Scientist: The target is the bacillithiol system redox-active protein YtxJ from Flavobacteriales: MGWFNKSSFNWTNIVSFNNLEDFMKLSYDHKLLLFKHSTRCSISSMAKNRIEVVNQSKIENCFLLDLISYREISDKIESIFQVKHESPQVLIIKDGKCIQHLSHMEINWSNIN

The starting design is a 74-residue minibinder: ESAEMRRLRAEGRRLVARAERFVDELNARPEHYRDVRVMARELERARSPERLRRVLAYLEEWWPFFQAHVRASQ

Backbone model:
């Protein structure tokens, strides 16, 4: 049924250091988007909604980190990629490196290369 | 500042004032007042009509998310 096949946007959650390790490995095969999300922030919720627009997506592999629950993982990400933490923040990762980052109202598919 | 910029900034101030009234009416938490101040600052920092239009569109898009967060904290 054609109309039942319309896909929704799907996040892969990072909830452990193992997940972050797998994310890093996958970046050598694909361009990845990492969304650092604050569930208590209206600006973060709006930015997340902007990325969830399926017909504008430029990157298939999108990952979500909950900043409230996983501060320690967020700290590791800042250390690995040498990008100053911001909330909300999107990192574009390829070959283990952050090739682009966007924060706050700049988060939009139109600004992703 | 151009007449177009003054008109756009005035509209943005109306949208910010709407958010200010909302947080006052609901006696919202300090973080929600801070969110309104952040949006007000983005509005006043804009230096071109193009940036102002983006801020206005952002304020309109933000409004329902903001209302939801304030209500959830009640």

How does it sit on the target?

Colleague: All the structures and binding outcomes here are computed, not measured. The binder lays its second and third helices against the target. From helix 2, Val38 and Met39 meet target Ile43, and Glu42 meets target Met105. On helix 3, Arg51, Val55 and Tyr58 also gather around that methionine, while Trp62, Phe65, Phe66 and His69 cover the target helix from Ser42 to Asn49. Salt bridges join binder Arg51 to target Glu106 and binder Glu61 to target Arg50.

Scientist: With that design as the reference, what does the swap H69L do?

Colleague: Binder His69 rests against target Ser42 and Ser45, hydrogen bonding to the latter. Leucine is predicted to weaken binding. It keeps only the Ser42 contact, and probably suits this polar patch less well than histidine's compact, polar ring.

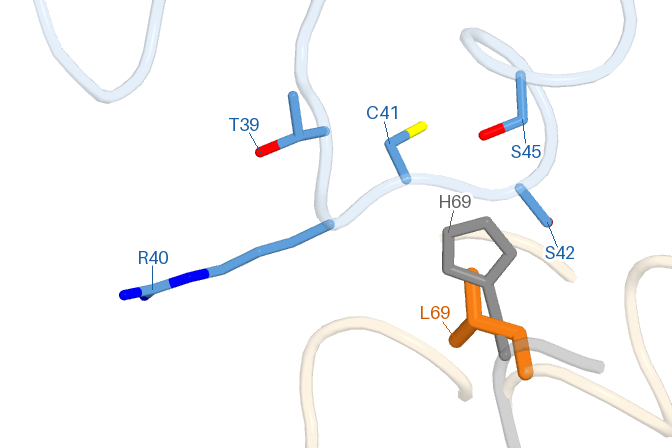
H69L near target Thr39 to Ser42 and Ser45, with the old side chain gray, the new one orange and target residues blue. The close-ups each come from a single predicted structure, whose polar contacts are dashed; only those that persist from model to model count as bonds in the text.

Scientist: Binder Tyr58 touches target Met46, Arg50 and Met105. What about Y58W?

Colleague: That is predicted to strengthen binding, and the candidate becomes the reference. Trp58 lies against Met105 and Glu106 in a target loop. Target Met105 gains binder Met39 as a neighbour and loses Glu42 and Arg51, while binder Trp62 leaves target Met46. The broader ring may cover the loop better, though the contacts shift too widely to be sure.

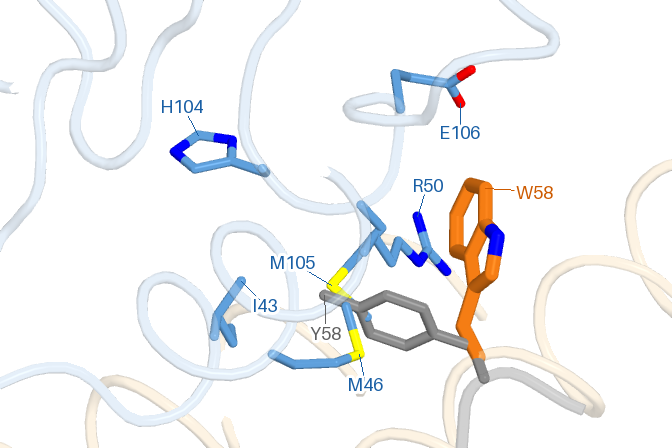
Y58W with target Ile43, Met46, Arg50 and His104 to Glu106.

Scientist: In helix 2, binder Glu31 only grazes target Arg40. How does E31A fare?

Colleague: It is predicted to weaken binding greatly. Alanine still grazes Arg40, but binder Trp58 loses target Glu106, and binder His69 loses target Cys41. The binder may settle differently; the contacts at position 31 don't explain so large a loss.

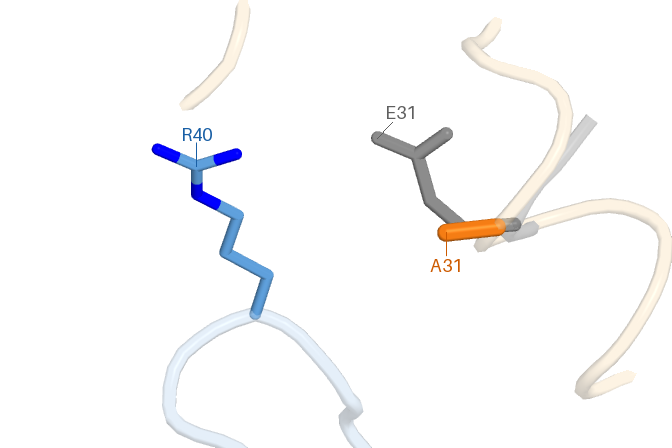
E31A beside target Arg40.

Scientist: And F66L, where the helix 3 phenylalanine leans on target Ser42?

Colleague: Binding is predicted to strengthen, so Leu66 joins Trp58 in the reference. Leucine still meets Ser42, and binder Asp35 now rests against target Ile43. Perhaps a smaller side chain lets the neighbouring surfaces fit more closely.

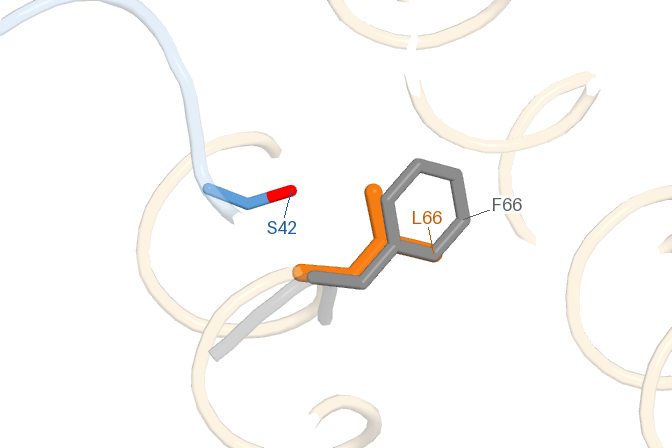
F66L beside target Ser42.

Scientist: What if E31D shortens the acid that brushes target Arg40?

Colleague: Predicted binding is about the same, and the reference stays. Aspartate keeps both the charge and the faint contact, so the acid's exact reach seems unimportant.

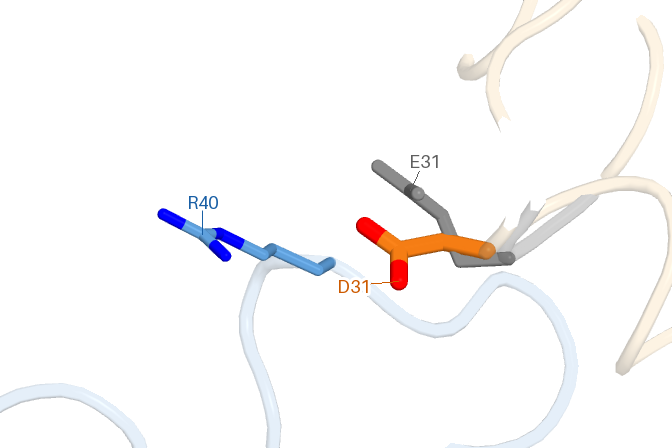
E31D with target Arg40.

Scientist: Binder Asp35, in helix 2, touches target Cys41 and Ile43 and hydrogen bonds to the side chain and backbone of Ser42. What comes of D35E?

Colleague: No real change in binding is predicted. Glutamate keeps those interactions, presses on Ser42 and adds a hydrogen bond to the Ile43 backbone. Target Ser42 also gains binder Phe65 but loses Leu66, and binder Met39 leaves target Ile43. The gains and losses may cancel.

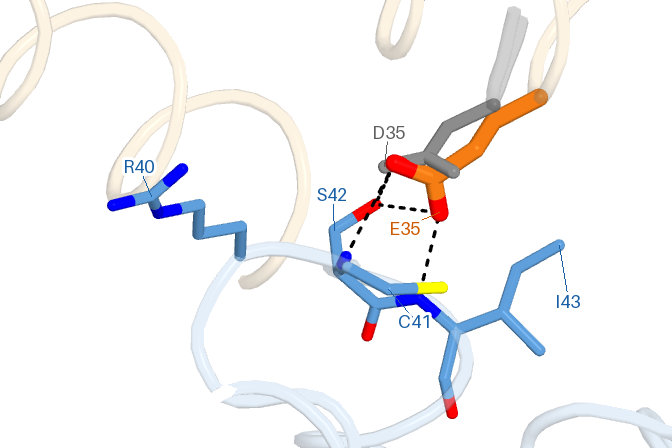
D35E with target Arg40, Cys41, Ser42 and Ile43.

Scientist: Binder Glu61, in helix 3, lies against target Met46 and Arg50, forming a salt bridge with the arginine. What does E61K do?

Colleague: The swap is predicted to weaken binding. Lysine puts a positive charge near Arg50, and trading attraction for repulsion is the likely cause. Elsewhere, binder Trp62 regains target Met46, and binder Leu66 loses target Ser42.

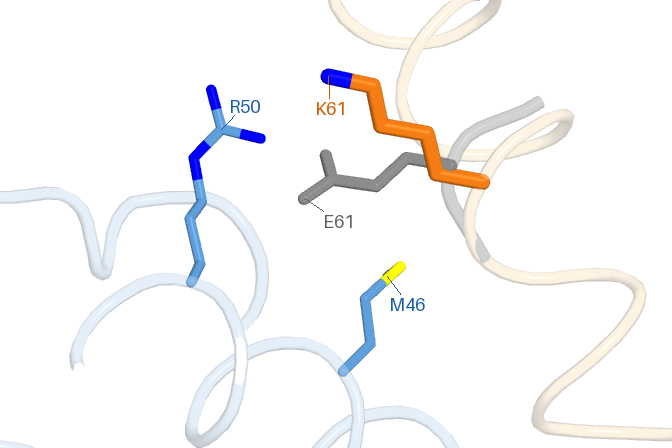
E61K with target Met46 and Arg50.

Scientist: A turn further along, binder Phe65 spans target Ser45, Met46 and Asn49. How about F65Y?

Colleague: Binding is expected to hold steady. Tyrosine covers the same residues, reaches target Ser42 and hydrogen bonds to Asn49. Meanwhile binder Glu61 fits less closely against target Arg50, and binder Leu66 leaves Ser42. The shared ring probably does the work, with no net benefit from the hydroxyl.

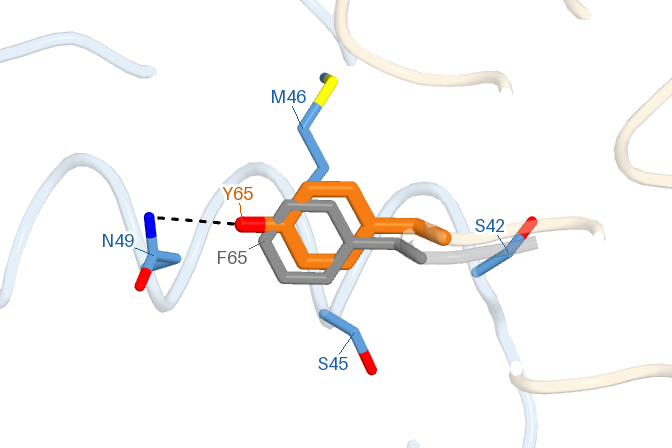
F65Y with target Ser42, Ser45, Met46 and Asn49.

Scientist: Binder Arg51, in helix 3, forms a salt bridge with target Glu106. What happens with R51L?

Colleague: Predicted binding hardly moves. Leucine finds no lasting contact with the target, and binder Trp58 and Leu66 lose target Glu106 and Ser42, respectively. This salt bridge seems dispensable, perhaps because water competes well for its charges.

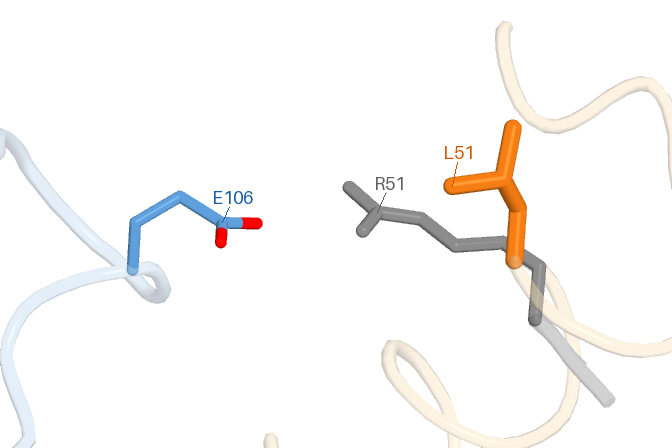
R51L with target Glu106.

Scientist: Back at binder Glu31 and its glancing contact with target Arg40, what does E31V give?

Colleague: Essentially unchanged binding is predicted. Valine nestles against target Arg40 and Cys41, and binder His69 gains a hydrogen bond to the Arg40 backbone. However, binder Asp35 and His69 both lose Cys41, so contact may simply be redistributed.

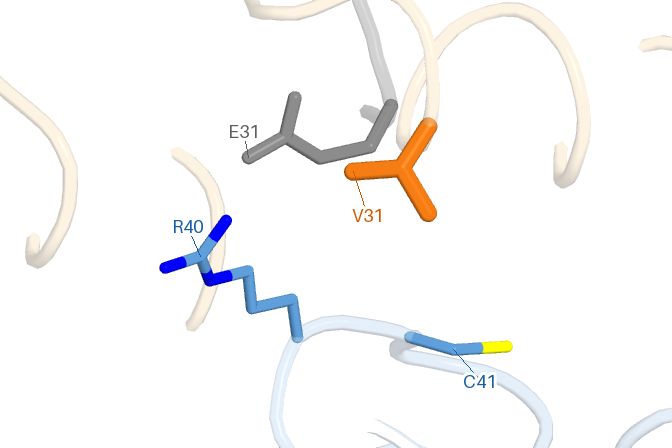
E31V with target Arg40 and Cys41.

Scientist: And F65G, at the ring lying over target Ser45, Met46 and Asn49?

Colleague: This candidate is predicted to weaken binding sharply. Glycine merely skims target Ser42, and binder His69 loses target Cys41. Removing the ring likely leaves that stretch of target helix uncovered, and glycine's flexibility may also loosen the binder's own helix.

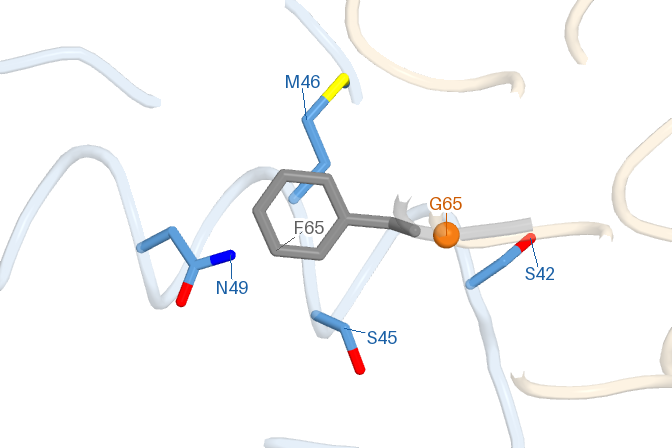
F65G with target Ser42, Ser45, Met46 and Asn49.

Scientist: In the reference, binder His69 touches target Arg40, Cys41, Ser42 and Ser45, with a hydrogen bond to Ser45. What about H69Y?

Colleague: Weaker binding is predicted. Tyrosine keeps the same neighbours and a hydrogen bond to Ser45, so the contacts don't explain it. Taken with leucine, it suggests that histidine's particular size and polarity matter beyond that bond alone.

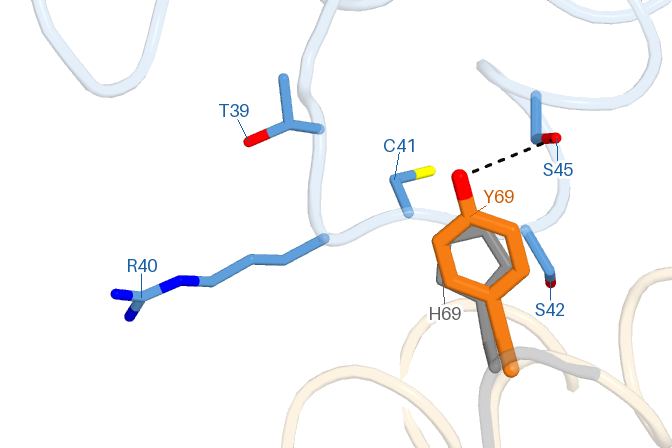
H69Y with target Thr39 to Ser42 and Ser45.

Scientist: What if F65H puts histidine where the binder's phenylalanine meets target Ser45, Met46 and Asn49?

Colleague: That is predicted to weaken binding. His65 touches target Ser42, Ser45 and Met46 but misses Asn49. It hydrogen bonds to Ser45 while binder His69 loses its own bond there. A smaller, more polar ring apparently gives up coverage for no net gain in hydrogen bonding.

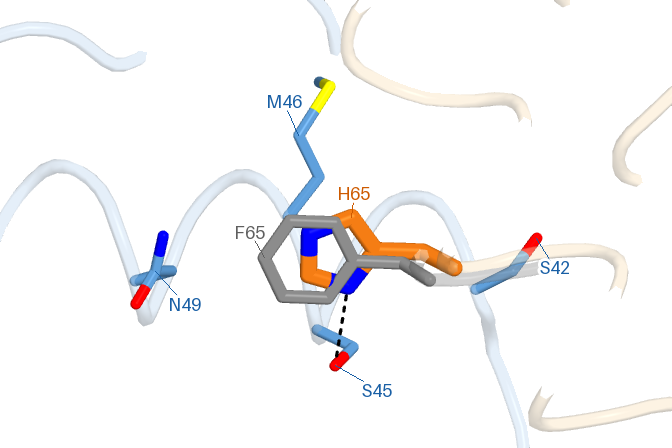
F65H with target Ser42, Ser45, Met46 and Asn49.

Scientist: How does F65M do in place of that same ring on target Ser45, Met46 and Asn49?

Colleague: Binding is predicted to weaken substantially. Methionine reaches only target Ser42 and Ser45. Binder Glu31 and Trp62 gain contact with target Arg40 and Met46, but binder Met39, Trp58 and Glu61 lose packing against target Met105, Glu106 and Arg50, respectively. Being hydrophobic seems insufficient here: a flexible chain probably cannot replace a broad, flat face.

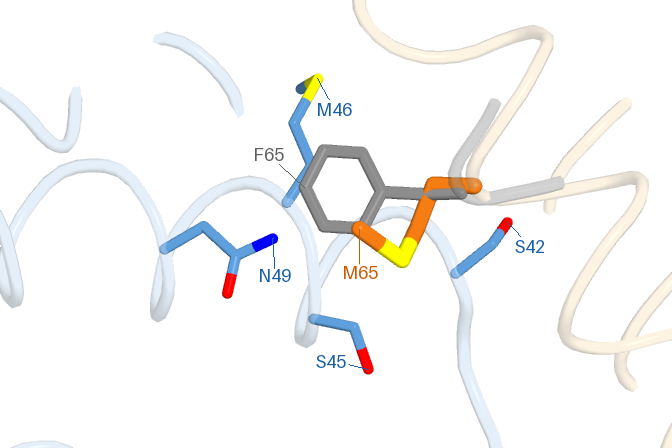
F65M with target Ser42, Ser45, Met46 and Asn49.

Scientist: In helix 2, binder Val38 sits against target Ile43. What does V38F do?

Colleague: It is predicted to strengthen binding, and Phe38 enters the reference alongside Trp58 and Leu66. The ring keeps Ile43 and extends to target His104. It likely helps by bridging the target's helix and loop, across a gap too wide for valine.

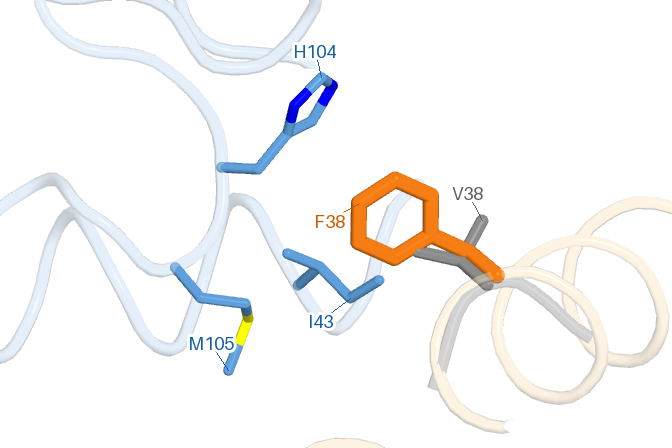
V38F with target Ile43, His104 and Met105.

Scientist: Binder Asp35 now touches target Ile43 and hydrogen bonds to the side chain and backbone of target Ser42. What about D35P?

Colleague: The prediction is for much the same binding. Proline keeps the Ile43 contact without the hydrogen bonds. Those bonds may only just repay the cost of taking aspartate out of water.

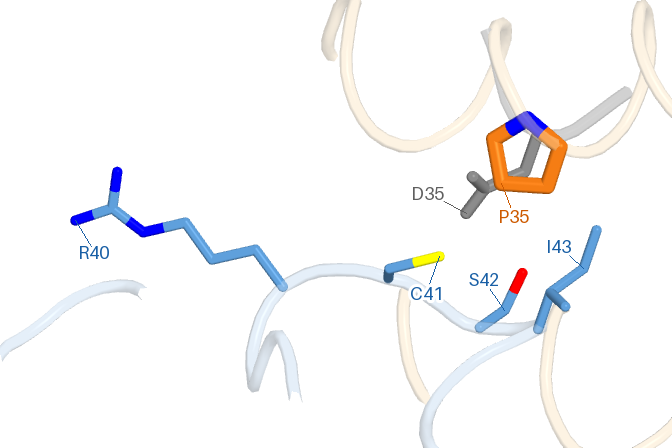
D35P with target Arg40, Cys41, Ser42 and Ile43.

Scientist: And D35S, starting from those same contacts with target Ser42 and Ile43?

Colleague: Modelled binding stays level. Serine also keeps only Ile43. Since glutamate, proline and serine all roughly match aspartate, hydrogen bonding from this position appears to add little.

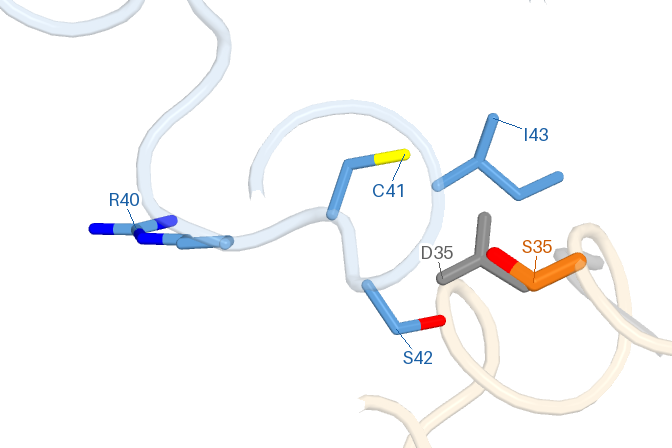
D35S with target Arg40, Cys41, Ser42 and Ile43.

Scientist: What does E31Y do, where the binder's glutamate just brushes target Arg40?

Colleague: It leaves predicted binding about where it is. Tyrosine lies more fully against Arg40, but extra contact at this edge seems to earn little, as with valine.

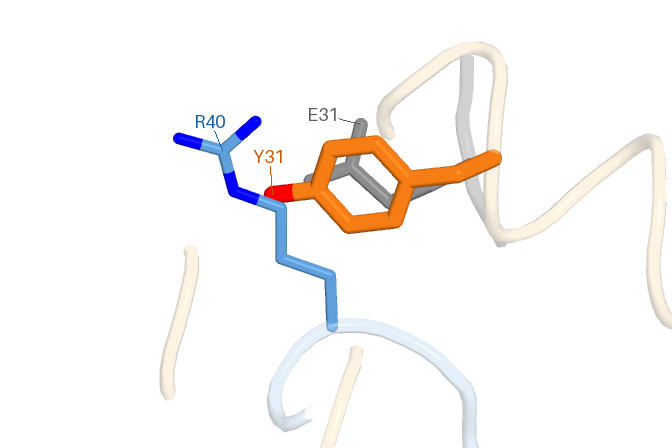
E31Y beside target Arg40.

Scientist: Which candidate is best overall?

Colleague: The one carrying V38F, Y58W and F66L. It is predicted to bind far more strongly than the starting design, and its interface is modelled with confidence. Its sequence is: ESAEMRRLRAEGRRLVARAERFVDELNARPEHYRDVRFMARELERARSPERLRRVLAWLEEWWPFLQAHVRASQ

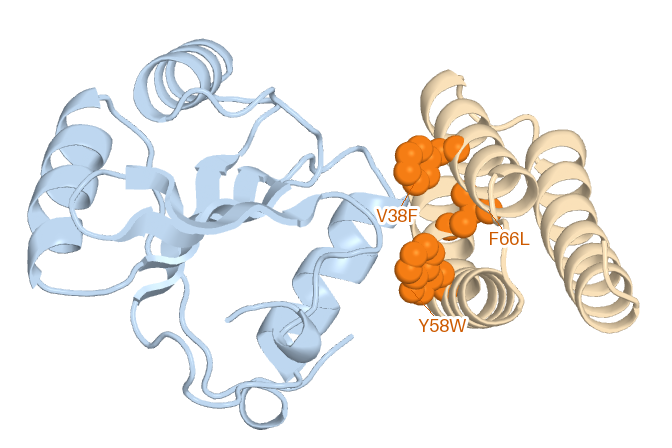
The whole final complex, with the target pale blue, the binder pale orange and the side chains changed by V38F, Y58W and F66L as orange spheres.

Scientist: So what does this target want from a binder?

Colleague: The predictions favor large aromatic side chains facing the target loop: binder Phe38 between target Ile43 and His104, and binder Trp58 over target Met105 and Glu106. Along the target helix, they favor phenylalanine or tyrosine at binder position 65, leucine over phenylalanine at 66, histidine at 69, and glutamate at 61 opposite target Arg50. Binder Met39 and Trp62 also sit in the interface around target Ile43, though no swap tests them.

Binder positions 35 and 51 tolerate the replacements tried, and 31 accepts aspartate, valine or tyrosine, so an added hydrogen bond or contact need not improve predicted binding. The predictions argue against a positive charge at 61, leucine or tyrosine at 69 and histidine at 65, and most strongly against glycine or methionine at 65 and alanine at 31.